# Reading a minibinder's interface with a DUF2218 protein

The binder covers a patch of β-strands and loops on a DUF2218 domain-containing protein from Frigoribacterium. Valine, leucine and proline offer nonpolar surface there, among charged residues and beside the target's C-terminal tail.

Target sequence: MIAMSALVRPTAGIRPVRQLEQSLRRDYESVPVTPHRFLVRFADGPVLITDELGSLRVDVVVSDERAARHFEDSFRTEIAVRLEEGSLDVSWSRPATVPQPLR

Starting minibinder, 81 residues: MIKKVIVNGKTYYLNPLTEESAMVEDENGNTSFILKIDPEGEPRVAWIYEKKRPSDEDMPKELRELVKKHHKEYVEEKRKQ

All structures here are predicted, and the binding outcomes are computed from them rather than measured. Each trial makes replacements in the reference, the best design so far, and they carry forward only if the variant comes out ahead. Residues belong to the binder unless marked as the target's.

## Strand 3 and the loops

Problem: What follows from glutamate 25 to aspartate in strand 3, with tyrosine 49 to phenylalanine in a loop?

Solution: The variant comes out far behind in the prediction, with no reliable placement. In the reference, Glu25 grazes target Gln100, while Tyr49 lies against target Leu102 and Arg103 and hydrogen-bonds to the leucine's backbone. Losing the tyrosine hydroxyl may matter, though the shortened acid could contribute.

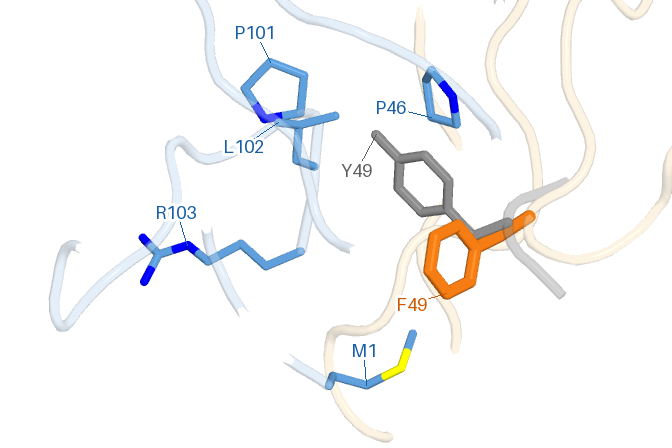
Tyrosine 49 to phenylalanine near target Leu102 and Arg103, with the old side chain gray, the new orange and target residues blue. Here and below, any dashes link polar atoms that lie close in one sampled model; a bond that most other predictions lack is treated as absent in the text.

Problem: How does serine 21 to phenylalanine in strand 3 fare alongside proline 54 to tyrosine in a loop?

Solution: The prediction puts it far behind and cannot settle the complex. Ser21 hydrogen-bonds to the backbone of target Pro32, which a phenylalanine side chain cannot do. Pro54 only brushes target Arg41, but replacing it could alter its loop.

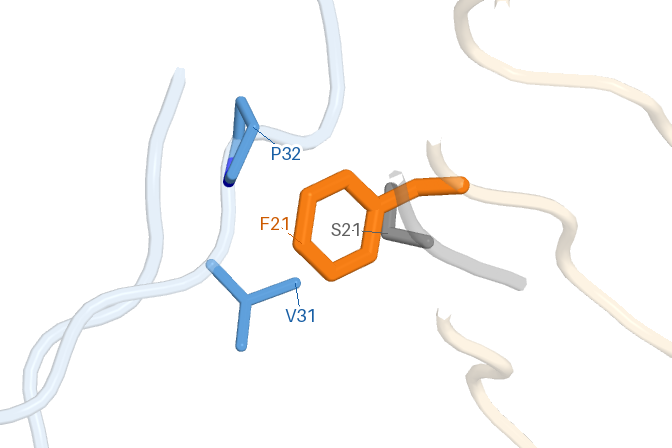
Serine 21 to phenylalanine beside target Val31 and Pro32.

Problem: What about glutamate 20 to phenylalanine in a loop, plus glutamate 25 to isoleucine?

Solution: This trial comes out behind, its modelled position uncertain. The glutamates only skim target Pro32 and Gln100, respectively, so these may be exposed sites with little to bury a nonpolar group.

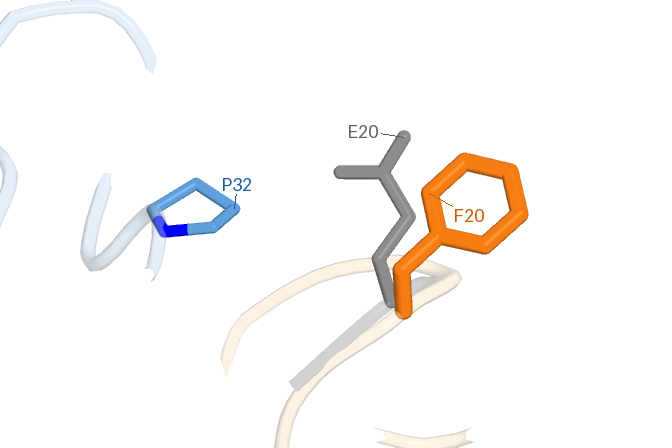
Glutamate 20 to phenylalanine near target Pro32, overlaid on the reference pose.

## Strand 5 and the target's sheet

Problem: What comes of glycine 29 to histidine in a loop and alanine 46 to phenylalanine in strand 5?

Solution: The pair comes out far ahead in the prediction and enters the reference. His29 keeps glycine's backbone hydrogen bond to target Gln100. Where Ala46 offers a backbone hydrogen bond to target Arg41, Phe46 spreads across target Glu29, Ser30, Val31, Leu39, Val40 and Arg41. Covering this partly nonpolar surface plausibly explains the gain, although neither replacement is tested alone.

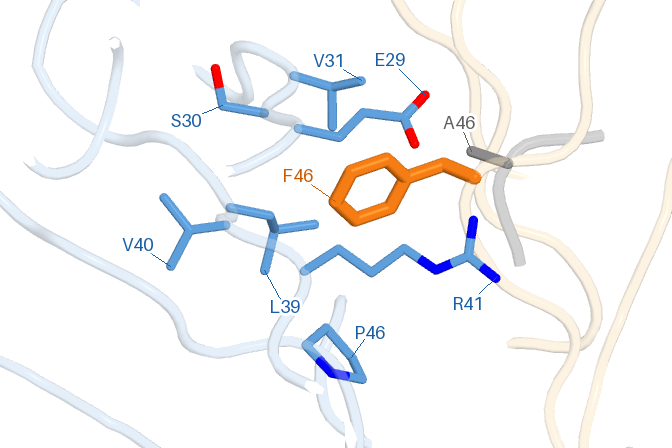
Alanine 46 to phenylalanine among target Val31, Leu39 and Arg41.

Problem: Where do glutamate 20 to arginine and phenylalanine 46 to isoleucine leave the design?

Solution: It lands far behind, without a dependable predicted complex. Isoleucine may cover the target's sheet less well than the flat ring, while arginine reverses the charge where Glu20 rests on target Pro32.

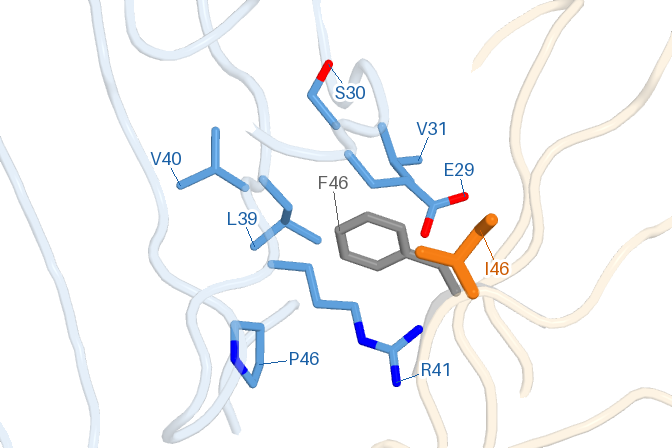
Phenylalanine 46 to isoleucine near target Val31, Leu39 and Arg41.

## Along the target's tail and strands

Problem: How does the design respond to methionine 23 to phenylalanine in strand 3 and glutamate 73 to lysine in the helix?

Solution: It comes out far behind in the prediction and cannot be placed reliably. Met23 lies against target Gln100 and Pro101, whereas Glu73 has no lasting target contact. The contacts do not reveal which replacement is responsible.

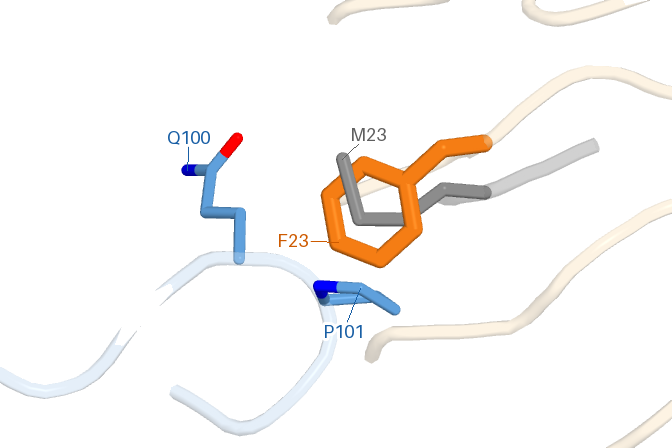
Methionine 23 to phenylalanine beside target Gln100 and Pro101.

Problem: What results from threonine 18 to isoleucine in strand 2 and isoleucine 34 to threonine in strand 4?

Solution: The prediction places this variant behind. Ile18 retains contact with target Pro32 and Val33 and adds target Thr34, while binder position 34 still meets target Leu39. The contacts leave the decline unexplained, though polar threonine may suit that leucine less well.

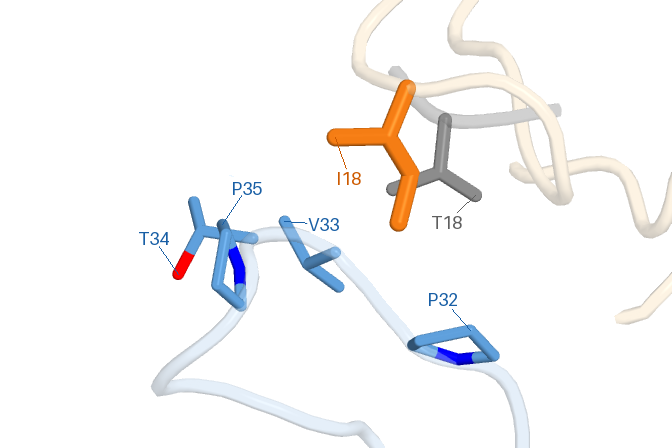
Threonine 18 to isoleucine near target Pro32, Val33 and Thr34.

Problem: What happens in strand 5 with phenylalanine 46 to serine and tryptophan 47 to asparagine?

Solution: The design comes out behind, and its predicted pose shifts. Ser46 merely grazes target Val31, and Asn47 meets target Glu29 instead of tryptophan's partners, target Arg41, Gly45 and Pro46. New polar contacts elsewhere apparently cannot make up for the lost aromatic surface.

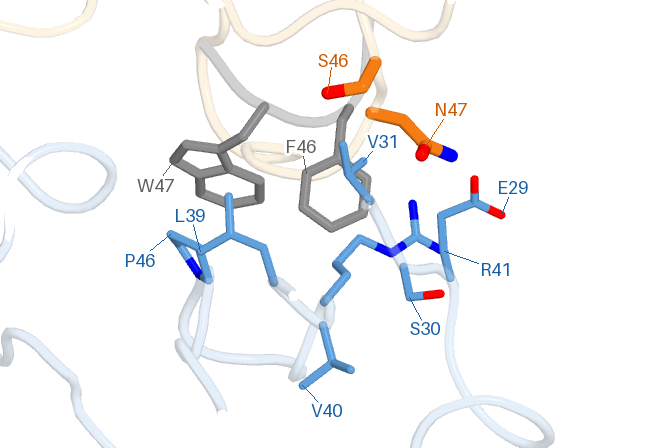
Phenylalanine 46 to serine and tryptophan 47 to asparagine near target Glu29, Val31 and Arg41.

Problem: How does methionine 23 to phenylalanine fare with lysine 61 to aspartate in the helix?

Solution: This combination comes out far ahead in the prediction and becomes the reference. Phe23 keeps methionine's partners, target Gln100 and Pro101, and position 61 makes no steady contact before or after. Elsewhere, Phe46 gains a backbone hydrogen bond to target Arg41. Target Arg103 gains packing from Tyr49 and a salt bridge from Glu50, but loses its backbone-to-backbone bond with Thr31.

Since Phe23 also appears in the trial with Lys73, the helix replacements seem to matter, perhaps through overall charge. The ring cannot take sole credit.

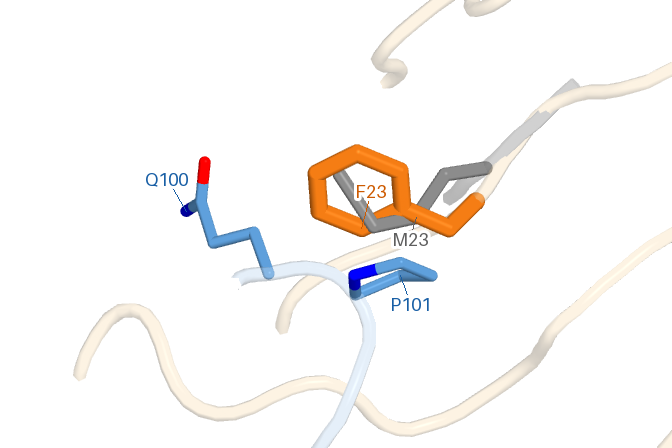
Methionine 23 to phenylalanine next to target Gln100 and Pro101.

Problem: What do threonine 31 to methionine in a loop and lysine 36 to tyrosine in strand 4 produce?

Solution: The result is far behind, with no trustworthy predicted arrangement. Thr31 hydrogen-bonds to the backbone of target Pro101, and methionine lacks its hydroxyl. Tyrosine may also fit poorly where flexible Lys36 lies against target Val31.

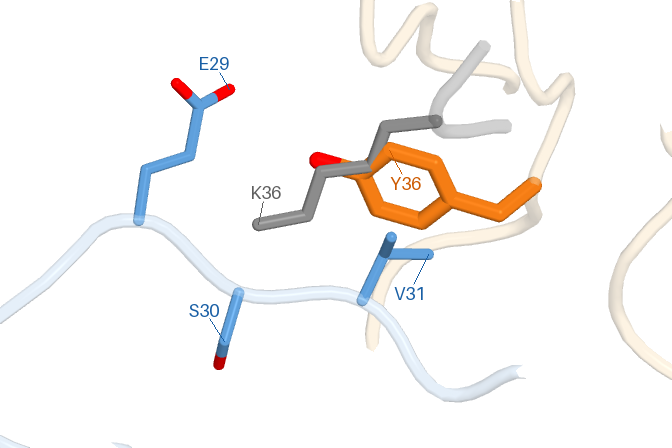
Lysine 36 to tyrosine beside target Glu29, Ser30 and Val31.

Problem: How do leucine 17 to isoleucine in strand 2 and tryptophan 47 to phenylalanine compare with the reference?

Solution: They come out far behind in the prediction. Position 17 loses its faint contact with target Val33 and Pro101. Trp47 spans target Arg41, Asp44, Gly45 and Pro46, but Phe47 reaches only the proline, suggesting that ring size matters. The Glu50 salt bridge also disappears.

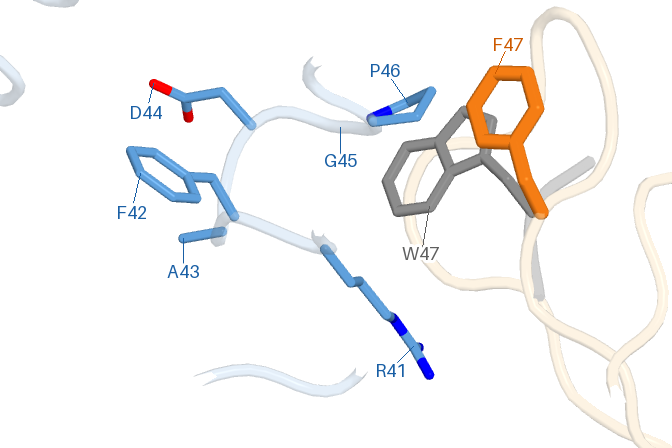
Tryptophan 47 to phenylalanine along target Arg41 through Pro46.

Problem: What is the effect of phenylalanine 23 to asparagine with lysine 36 to leucine?

Solution: In the prediction, the variant falls far behind. Asn23 keeps target Pro101 but loses target Gln100, and Ile34 loses that proline. Leu36 still touches target Val31. Thinner packing against the tail is a possible cause, as is removing lysine's charge.

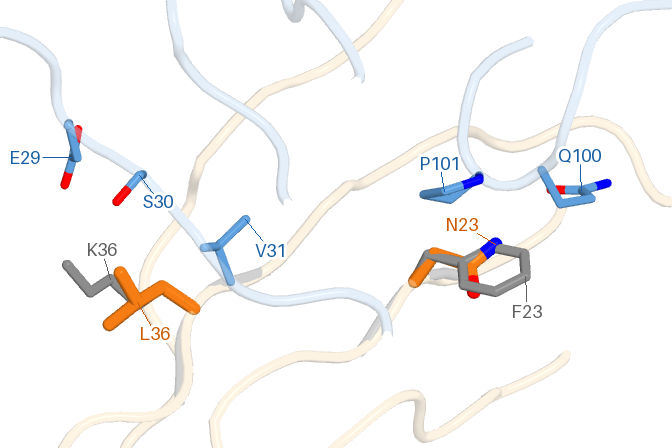
Phenylalanine 23 to asparagine and lysine 36 to leucine with target Val31, Gln100 and Pro101.

## The sheet and its bordering loops

Problem: What follows from phenylalanine 46 to leucine and tyrosine 49 to glutamine?

Solution: The pair comes out far behind, and the modelled docking is uncertain. Leucine may not reproduce the ring's broad coverage of the sheet. Glutamine can hydrogen-bond, but lacks the aromatic surface Tyr49 offers target Arg103.

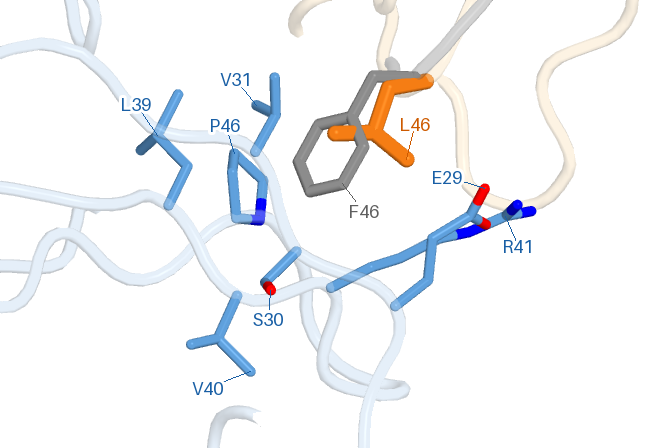
Phenylalanine 46 to leucine among target Val31, Leu39 and Arg41.

Problem: Where do leucine 17 to tryptophan and glutamate 20 to isoleucine place the design?

Solution: They put it far behind in the prediction. Trp17 packs against target Val33, Leu39 and Pro101, reaching further than leucine, and Ile20 retains target Pro32. However, Thr18 loses target Val33, Ile34 loses target Pro101, and Trp47 loses target Asp44. The added bulk may displace existing packing.

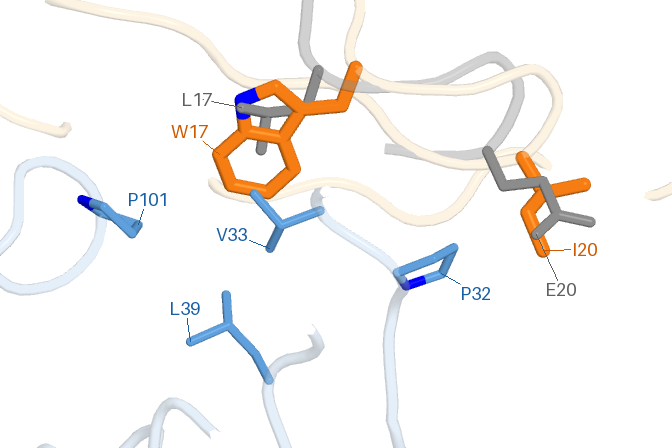
Leucine 17 to tryptophan and glutamate 20 to isoleucine near target Pro32, Val33, Leu39 and Pro101.

Problem: What about glutamate 25 to lysine with tyrosine 49 to phenylalanine?

Solution: This trial comes out far behind in the prediction. The hydrogen bond from Glu25 to target Gln100 gives way to a glancing touch. Phe49 meets target Pro46 and Leu102 instead of bonding to the backbone of target Arg103, and the Glu50 salt bridge is lost. Both replacements appear to loosen polar links to the tail.

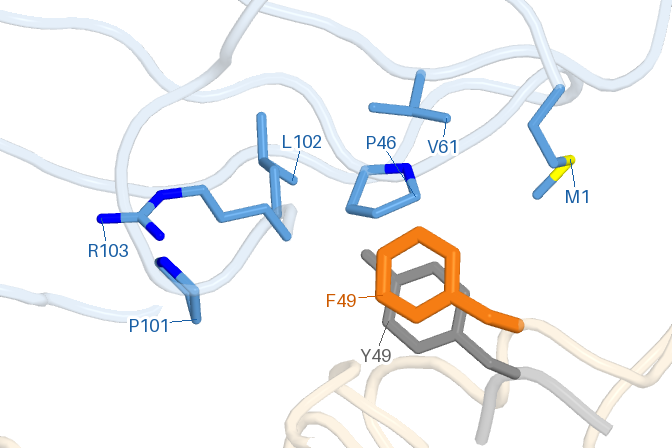
Tyrosine 49 to phenylalanine with target Pro46, Leu102 and Arg103.

Problem: How does threonine 18 to tyrosine fare with asparagine 30 to tryptophan in a loop?

Solution: The prediction leaves it far behind, with no clear placement. Thr18 sits against target Pro32 and Val33, and Asn30 lightly touches target Arg103. Large rings may crowd either site.

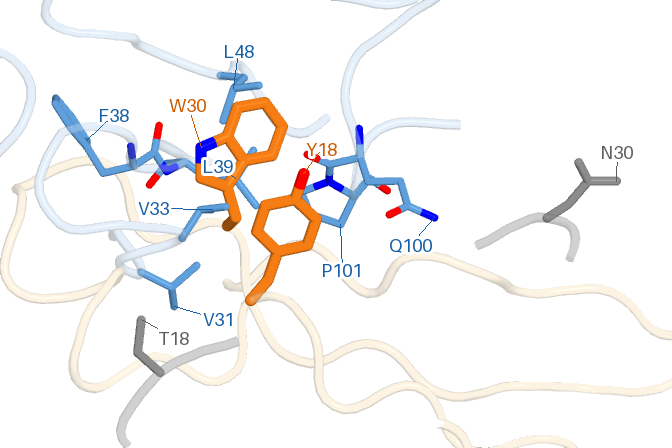
Threonine 18 to tyrosine and asparagine 30 to tryptophan, overlaid on the reference pose, with target Val33, Leu39 and Pro101.

Problem: What comes of phenylalanine 46 to methionine and, in a loop, glutamate 50 to tryptophan?

Solution: The variant comes out far behind and lacks a convincing predicted complex. Methionine puts a flexible chain where the ring covers the sheet, and tryptophan cannot form glutamate's salt bridge to target Arg103. Either could account for the drop.

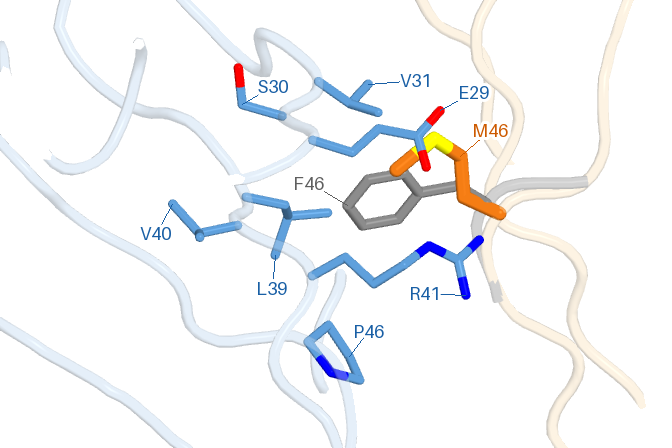
Phenylalanine 46 to methionine near target Val31, Leu39 and Arg41.

## The whole interface

The best design comes out far ahead of the start, with a confidently predicted interface. It carries glycine 29 to histidine, alanine 46 to phenylalanine, methionine 23 to phenylalanine and lysine 61 to aspartate.

Final sequence: MIKKVIVNGKTYYLNPLTEESAFVEDENHNTSFILKIDPEGEPRVFWIYEKKRPSDEDMPDELRELVKKHHKEYVEEKRKQ

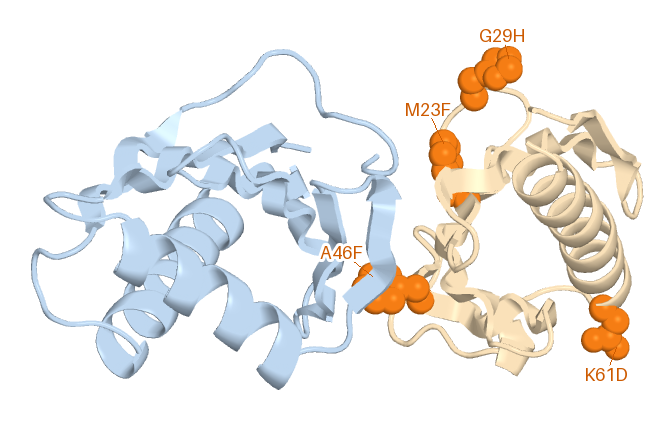
The final complex, with the target pale blue, the binder pale orange and side chains that differ from the start as orange spheres.

The predictions favor broad aromatic side chains on strand 5: Phe46 over the target's sheet and Trp47 reaching from target Arg41 to Pro46. Nonpolar Phe23 and Ile34 both rest against target Pro101. Polar groups complete the modelled interface, with the hydroxyl-bearing Ser21, Thr31 and Tyr49 bonding to the target's backbone, Glu25 to target Gln100, and Glu50 pairing with target Arg103.

Because the replacements come in pairs, preferences at single positions remain inferences. Within that limit, the predictions favor keeping the rings at 23, 46 and 47, preserving those hydroxyls and acids, and avoiding bulky aromatics at 17, 18, 21 and 36.